# Reshaping a minibinder against Deinococcus phosphatidylserine decarboxylase

This site on Deinococcus phosphatidylserine decarboxylase posed a problem of mixed chemistry. Its strands and loops placed nonpolar side chains among charged residues and exposed backbone groups, so a binder had to cover greasy surface without leaving polar atoms buried and unpaired.

Target sequence: MARKWDSRMNRSGGAGRWLLMAAGLTGLAAAYYQRSYRYRDPVRLLPDTAGLVAPADGTVTLVRWVEGGQVKTPAGQTEFSLESLGLQMEQGWLIGVTPGPLSARYVYAPADGTLRAPVRTERPTTFPLTPGKTAELDLLTLPSEPGWAVTLAQAGGRLQARTYFGGGQDIRRGNKLAFLERGGLVLLTCRDDFRPAVTVGEKVVGGQTVLGAPATTTG

Starting binder, 68 residues: MTKREALEKYKGYAFMFYDSYYYDDPDAKFLGFFEKGDYRYEIRRSKNLPPNILPVYRISKEEYERRR

In silico complex, binder last:
Amino acid sequence: MARKWDSRMNRSGGAGRWLLMAAGLTGLAAAYYQRSYRYRDPVRLLPDTAGLVAPADGTVTLVRWVEGGQVKTPAGQTEFSLESLGLQMEQGWLIGVTPGPLSARYVYAPADGTLRAPVRTERPTTFPLTPGKTAELDLLTLPSEPGWAVTLAQAGGRLQARTYFGGGQDIRRGNKLAFLERGGLVLLTCRDDFRPAVTVGEKVVGGQTVLGAPATTTG
Amino acid sequence: MTKREALEKYKGYAFMFYDSYYYDDPDAKFLGFFEKGDYRYEIRRSKNLPPNILPVYRISKEEYERRR
């Protein structure tokens, strides 16, 4: 009869306890992230500088010229129409910010304005994320007077966002417009009375980083 | 030059940004390079855009060093 309760120098028993403790700590960290951290609301200090502020934390992923309602390539060809975003703007800029996994998930008003009714496209929009790679995006556009809009986008599923303002409401630069439950892409559309100064690859802080300067009015 | 120096040199202009691999314009004229952190950028002029809009391409450090 083998000694059933005979004690062994059991590296697997010790390793088993360490693995269970590690799994427990990982579970607590994941629970903390899901219940608390992703909802955090860091203190933001609005800049004194005039201009549009970043609508979200993240990395600038695109800065595109818009002409005739069309987002332009460097060769002057049309990449896609702003109508795909639920927008009508003759001329201006499209700037994209991609939040990172540890970014705060609030979306901020880039400028003062009066919101118009949110616009949801009837079907996912094909969008060029990077050269040679497109995605089908579920979109929600938050247009504002005068002349800017923030578009929330989600690849690979339905956009899950909570919005805080309805059409007709006045907002101030830095006000929270929305919360992105699953992250996503945040696009800023603005008029050509603005000169972008951010570069692709640059990290920005929502509500704080000024994306450029007002364009010269009369000289 | 740095990004700050480029913005000053091209004060009357605005930059739009692309990766050069897919949006190249063979008729575009090279104007210069600038850098920001670990990134390198190439400024061009396109006849198919308004004259104050300059396409800027993010390029690899290898390409920058080869061409600078």
């Amino acid at each position: 009869m083998a000694r059933k309760w005979d004690s062994r120098m059991n590296r697997s028993g010790g390793a088993g306890r360490w693995l269970l403790m590690a799994a427990g700590l990982t579970g607590l960290a994941a629970a903390y992230y899901q219940r608390s951290y992703r909802y955090r609301d860091p203190v933001r200090l609005l800049p004194d500088t005039a201009g549009l502020v970043a609508p979200a934390d993240g990395t600038v992923t695109l800065v595109r010229w818009v002409e005739g309602g069309q987002v332009k390539t460097p060769a002057g060809q049309t990449e896609f129409s702003l109508e795909s975003l639920g927008l009508q703007m003759e001329q201006g800029w499209l700037i994209g910010v991609t939040p990172g996994p540890l970014s705060a998930r609030y979306v901020y008003a880039p400028a003062d304005g009066t919101l118009r009714a949110p616009v949801r496209t009837e079907r996912p929009t094909t969008f060029p994320l990077t050269p040679g790679k497109t995605a089908e995006l579920d979109l929600l556009t938050l247009p504002s007077e005068p002349g800017w809009a923030v578009t929330l986008a989600q690849a690979g599923g339905r956009l899950q966002a909570r919005t805080y303002f309805g059409g007709g409401q006045d907002i101030r630069r830095g006000n929270k417009l929305a919360f992105l439950e699953r992250g996503g892409l945040v696009l800023l559309t603005c008029r050509d009375d603005f000169r972008p100064a951010v570069t692709v690859g640059e990290k920005v802080v929502g509500g704080q980083t000024v994306l450029g300067a007002p364009a010269t009015t009369t000289g | 030059m740095t990004k700050r120096e480029a913005l000053e040199k091209y004060k009357g202009y605005a930059f739009m940004f692309y990766d050069s691999y897919y949006y190249d314009d063979p008729d575009a004229k090279f104007l210069g390079f600038f850098e920001k952190g670990d990134y390198r950028y190439e400024i061009r002029r396109s006849k198919n855009l308004p004259p104050n809009i300059l396409p800027v391409y993010r390029i690899s450090k290898e390409e920058y060093e080869r061409r600078r």

All structures and binding outcomes here were computed predictions, not measurements. A script chose the swaps, and each mutant was compared with its parent, the best design up to that point.

## Tyr18→Met

Carrying Tyr18→Met, the binder was predicted to attach much less firmly. Tyr18, on the binder's first strand, had rested against target Arg64, Thr73 and Pro74 and hydrogen-bonded to the backbone of Lys72. Methionine still reached Arg64 and Pro74 but lost Thr73 and the hydrogen bond. A flexible thioether was probably a poor substitute for a broad ring with a hydroxyl, and the starting design remained the parent.

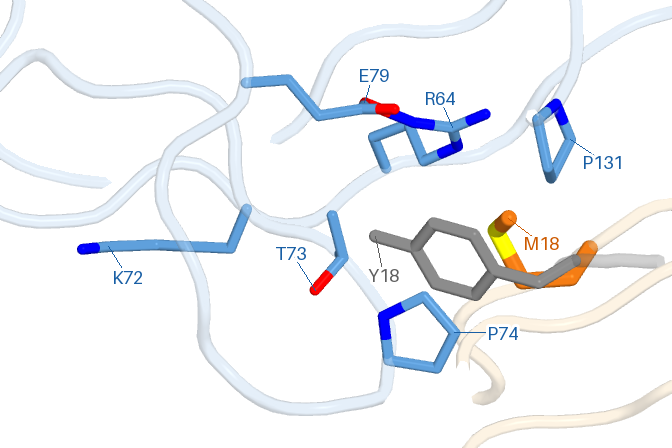
Tyr18→Met beside target Arg64, Lys72, Thr73 and Pro74, with the old side chain gray, the new one orange and target residues blue. Each close-up shows one of several predicted models, with close polar atoms joined by dashes; the text follows the consensus of the predictions, so the two can differ.

## Tyr10→Pro + Ala14→Leu

Owing to Tyr10→Pro + Ala14→Leu, the modelled complex weakened sharply, and both swaps were dropped. Leu14, on the first strand, kept alanine's contact with target Trp93 and added Arg195. In the first helix, Tyr10 had only grazed Arg195, and proline made no lasting contact. Binder Lys3 also lost its hold on target Ala197, Thr199 and Glu202. Proline lacks an amide hydrogen and may have disturbed the helix, but this mutant could not separate the two swaps.

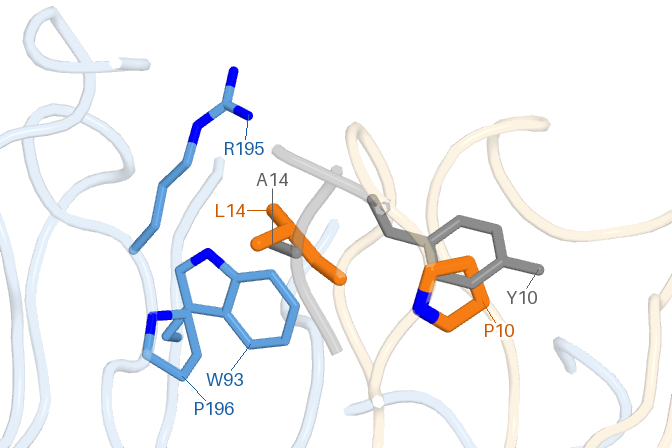
Tyr10→Pro + Ala14→Leu with target Trp93, Arg195 and Pro196.

## Ala14→Leu

Set against the parent, Ala14→Leu alone was judged far worse in predicted binding. Leucine again touched target Trp93 and Arg195, but binder Leu7 left target Ala197, and binder Tyr41 lost its hydrogen bond to target Thr199. The extra bulk may have nudged neighboring parts of the interface apart. Alanine stayed.

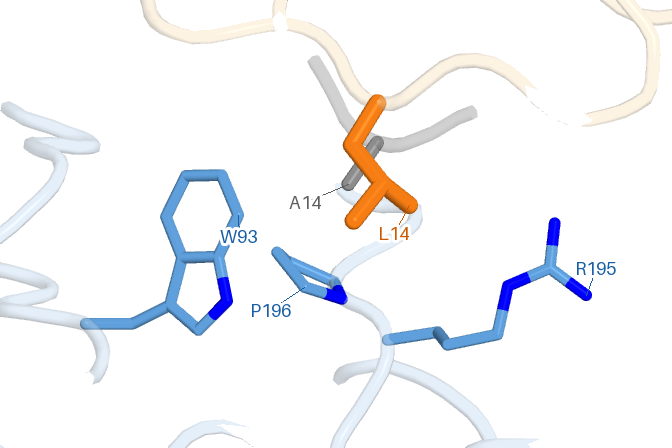
Ala14→Leu with target Trp93, Arg195 and Pro196.

## Leu49→Arg

For Leu49→Arg, the computed verdict was strongly unfavorable. Leu49, in a binder loop, had lain against target Pro74. The mutant could not be placed reliably on the target, so its contacts were unknown. A charged side chain plausibly suited the nonpolar proline ring poorly, and leucine was kept.

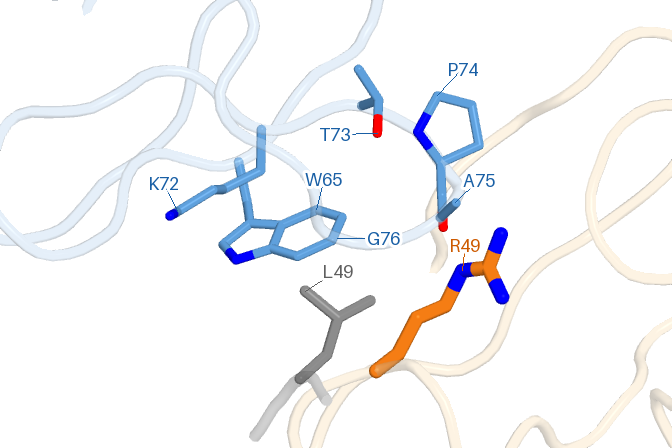
Leu49→Arg with target Trp65 and the stretch from Lys72 to Gly76.

## Arg58→Trp

With Arg58→Trp, the binder was expected to attach more firmly. Arg58, on the fourth strand, had only brushed target Val200 and Gly201, whereas the indole settled against Val200. Covering that nonpolar side chain may have supplied the gain, although other contacts shifted too: binder Asp24 gained a hydrogen bond to target Thr73, while binder Met16 left target Trp65. This mutant became the parent.

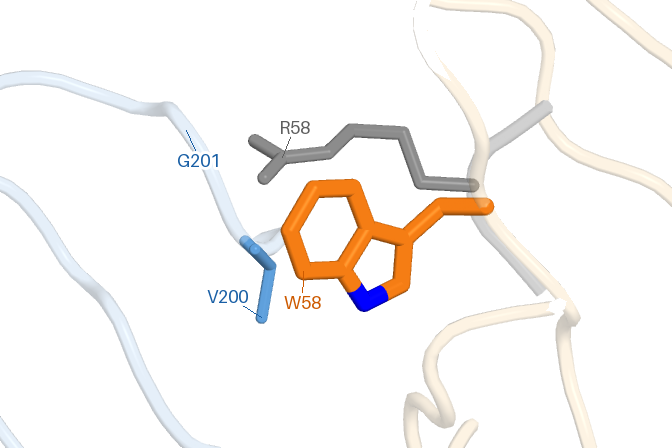
Arg58→Trp with target Val200 and Gly201.

## Phe17→Thr

Phe17→Thr greatly weakened the predicted complex. Phe17, on the first strand, had made backbone hydrogen bonds to target Val63 and Arg64 while nestling against Val63, Thr199 and Val200. Threonine preserved those bonds but packed against Val200 alone. In this parent, the smaller side chain apparently left the ring's lost contacts uncompensated, and the swap was not kept.

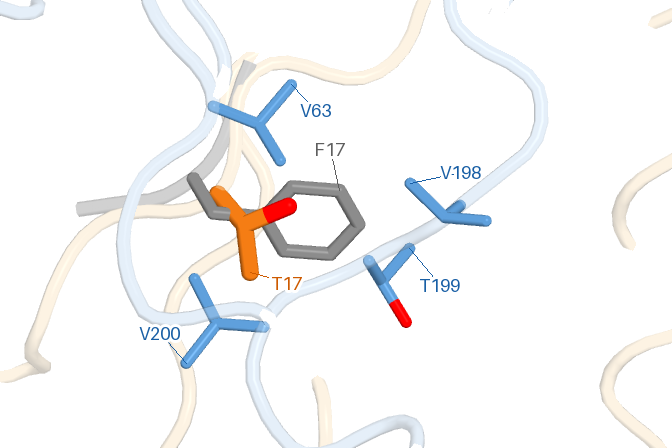
Phe17→Thr with target Val63, Val198, Thr199 and Val200.

## Lys3→Phe

Compared with the parent, the Lys3→Phe mutant was predicted to bind better. Lys3, in the first helix, had touched and hydrogen-bonded to target Thr199 and formed a salt bridge with Glu202. Phenylalanine instead lay across Ala197, Val198 and Thr199. Binder Lys36 took over the bridge to Glu202, and binder Phe34 and Tyr41 closed onto Thr199. The likely benefit was broader packing with the charge pairing preserved. Phe3 joined Trp58 in the parent.

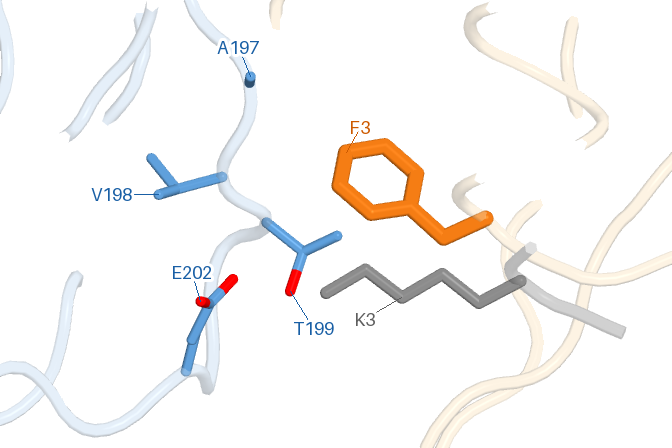
Lys3→Phe with target Ala197, Val198, Thr199 and Glu202.

## Phe17→Thr

On this new parent, the computed verdict on Phe17→Thr was strongly unfavorable. The backbone bonds to target Val63 and Arg64 survived, as did contact with Val200, but packing against Val63, Val198 and Thr199 disappeared. A new contact between binder Trp58 and target Pro131 apparently did not make up for it, and Phe17 stayed.

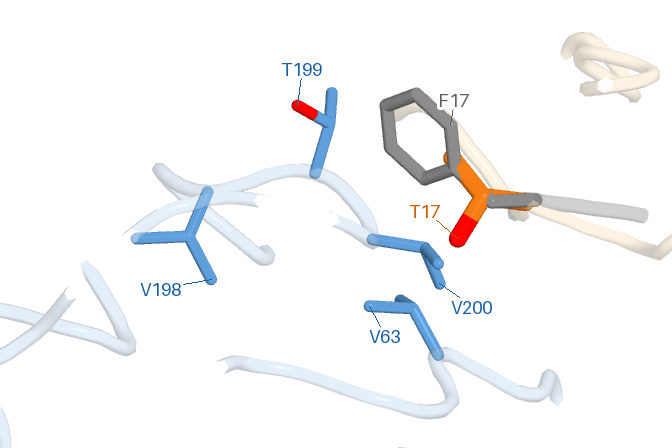
Phe17→Thr shown against target Val63 and Val198 through Val200.

## Leu7→Gln

Bearing Leu7→Gln, the binder was predicted to hold on much less firmly. Leu7, in the first helix, had leaned on target Ala197 and made a backbone hydrogen bond to Arg195. Glutamine merely skimmed Ala197, and binder Tyr13 also lost its backbone bond to Arg195. A polar amide probably seated the helix less well here, and leucine was retained.

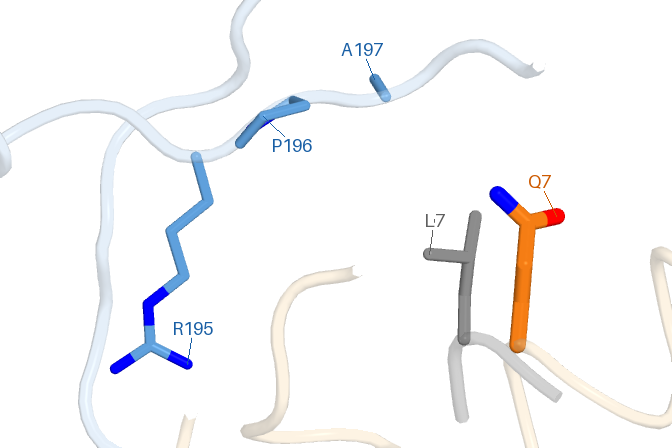
Leu7→Gln with target Arg195, Pro196 and Ala197.

## Tyr41→Asp

As a result of Tyr41→Asp, the modelled complex weakened severely. From the third strand, Tyr41 had covered target Thr199 and hydrogen-bonded to the backbone of Val200. No trustworthy binding arrangement emerged for the mutant. Aspartate, short and charged, presumably could supply neither the ring's packing nor the hydroxyl's reach. The parent stood.

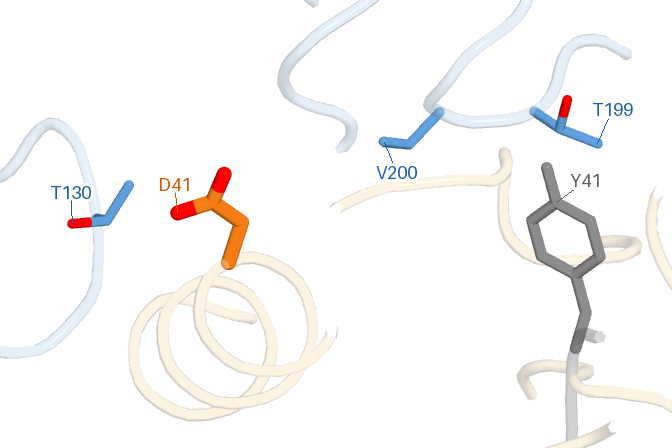
Tyr41→Asp, laid onto the parent's pose, with target Thr130, Thr199 and Val200.

## Phe15→Tyr

Weighed against the parent, Phe15→Tyr came out far worse in predicted binding and was discarded. Either ring at this first-strand position made only glancing contact with target Val63 and Trp93. Changes elsewhere were mixed: binder Tyr22 gained a hydrogen bond to target Glu79, for example, while binder Met16 left target Arg64. The contacts did not explain so large a loss.

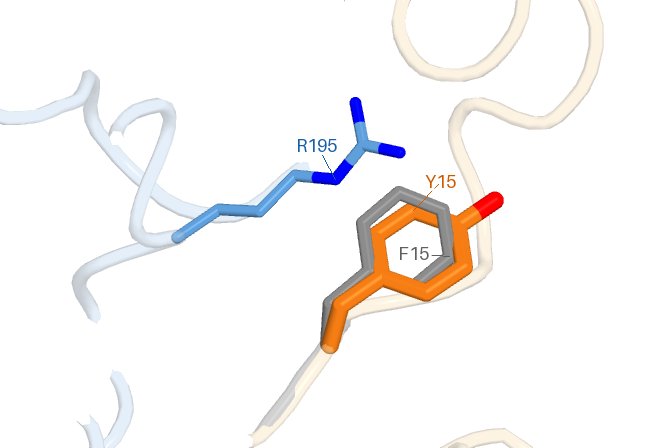
Phe15→Tyr with target Arg195.

## Phe3→Lys + Phe33→Tyr

Looking at Phe3→Lys + Phe33→Tyr, the prediction was heavily unfavorable. Lysine kept target Thr199 and reclaimed Glu202 from binder Lys36, but gave up target Ala197 and Val198. Binder position 33, on the second strand, made no stable target contact with either ring. The earlier single swap made losing Phe3 a likely contributor, although Tyr33 could have mattered too. Neither was carried forward.

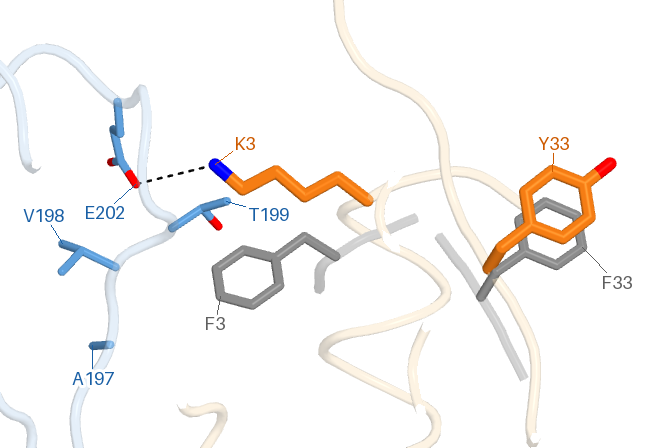
Phe3→Lys + Phe33→Tyr with target Ala197, Val198, Thr199 and Glu202.

## Tyr57→Arg

Carrying Tyr57→Arg, the binder was expected to attach far less firmly. Tyr57, on the fourth strand, had rested on target Pro74, while arginine found no steady partner. Aromatic faces pack well against proline, and losing this one may have hurt, even though binder Tyr23 gained contact with target Thr73 and Pro74. Tyrosine was kept.

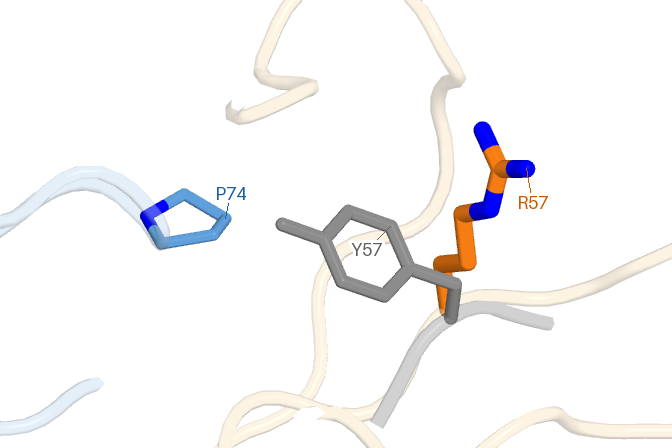
Tyr57→Arg with target Pro74.

## Phe3→Met

Owing to Phe3→Met, the computed complex weakened greatly. Methionine touched only target Thr199, where the ring had also covered Ala197 and Val198, and binder Phe34 came off Thr199. Hydrophobicity alone seemed insufficient, suggesting that the ring's broad, rigid shape mattered. Phe3 remained.

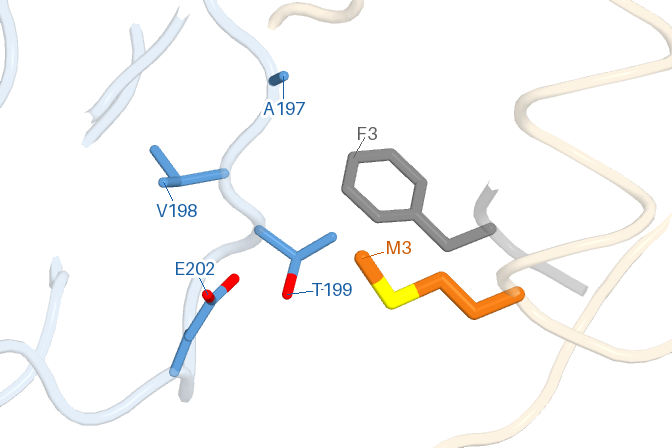
Phe3→Met with target Ala197, Val198, Thr199 and Glu202.

## Phe17→Thr + Trp58→Arg

Set against the parent, Phe17→Thr + Trp58→Arg was judged better in predicted binding, and both swaps were kept. Thr17 lost the ring's packing against target Val63 and Val198 but retained the backbone bonds to Val63 and Arg64. This time it touched both Thr199 and Val200 and added a hydrogen bond to the Val200 backbone. Arg58 only brushed Val200 and Gly201, while binder Asp19 gained contact with Val200.

This mutant differed from the second Phe17→Thr mutant only at position 58, so threonine's fate depended on that residue. Perhaps withdrawing the indole from Val200 let the threonine hydroxyl reach the target backbone.

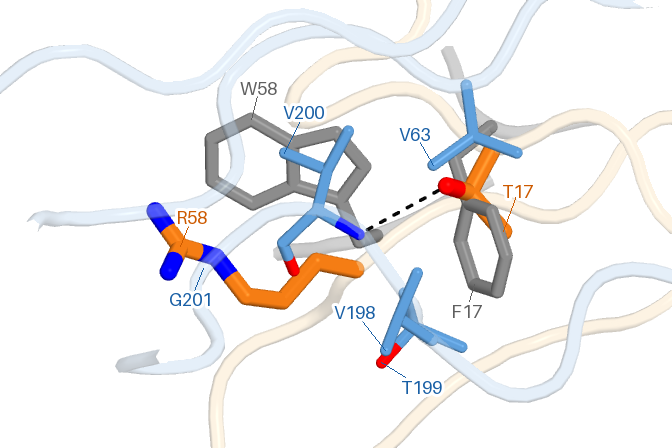
Phe17→Thr + Trp58→Arg with target Val63 and Val198 through Gly201.

## The resulting design

That last mutant was the best overall, with a confidently modelled interface and far better predicted binding than the start. Since position 58 had returned to arginine, its net changes were Lys3→Phe + Phe17→Thr.

Final sequence: MTFREALEKYKGYAFMTYDSYYYDDPDAKFLGFFEKGDYRYEIRRSKNLPPNILPVYRISKEEYERRR

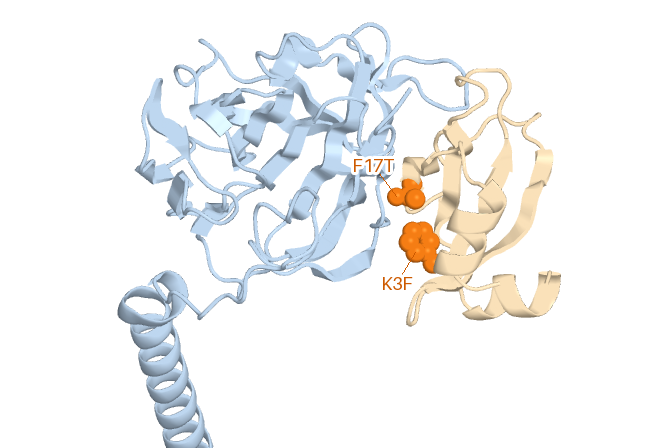
The whole final complex, with the target pale blue, the binder pale orange and the changed side chains, Phe3 and Thr17, as orange spheres.

## What this target wants from a binder

Along target Arg195 to Glu202, the predictions favored an aromatic ring at binder position 3, a nonpolar leucine at 7, and a tyrosine at 41 that could both pack and hydrogen-bond, with binder Lys36 pairing with the glutamate. Around target Pro74 they favored binder Tyr18 and Leu49. Tyr57 was also preferred over arginine, although its proline contact was absent from the final model. Against target Trp93, the binder's small Ala14 was preferred.

Binder position 17 bonded through its backbone to target Val63 and Arg64, and its side chain was best chosen together with position 58. Phenylalanine was favored alongside Trp58, but threonine with Arg58 ranked highest.

The predictions argued against combining Thr17 with Trp58, and against methionine at 3 or 18, glutamine at 7, leucine at 14, tyrosine at 15, aspartate at 41, and arginine at 49 or 57.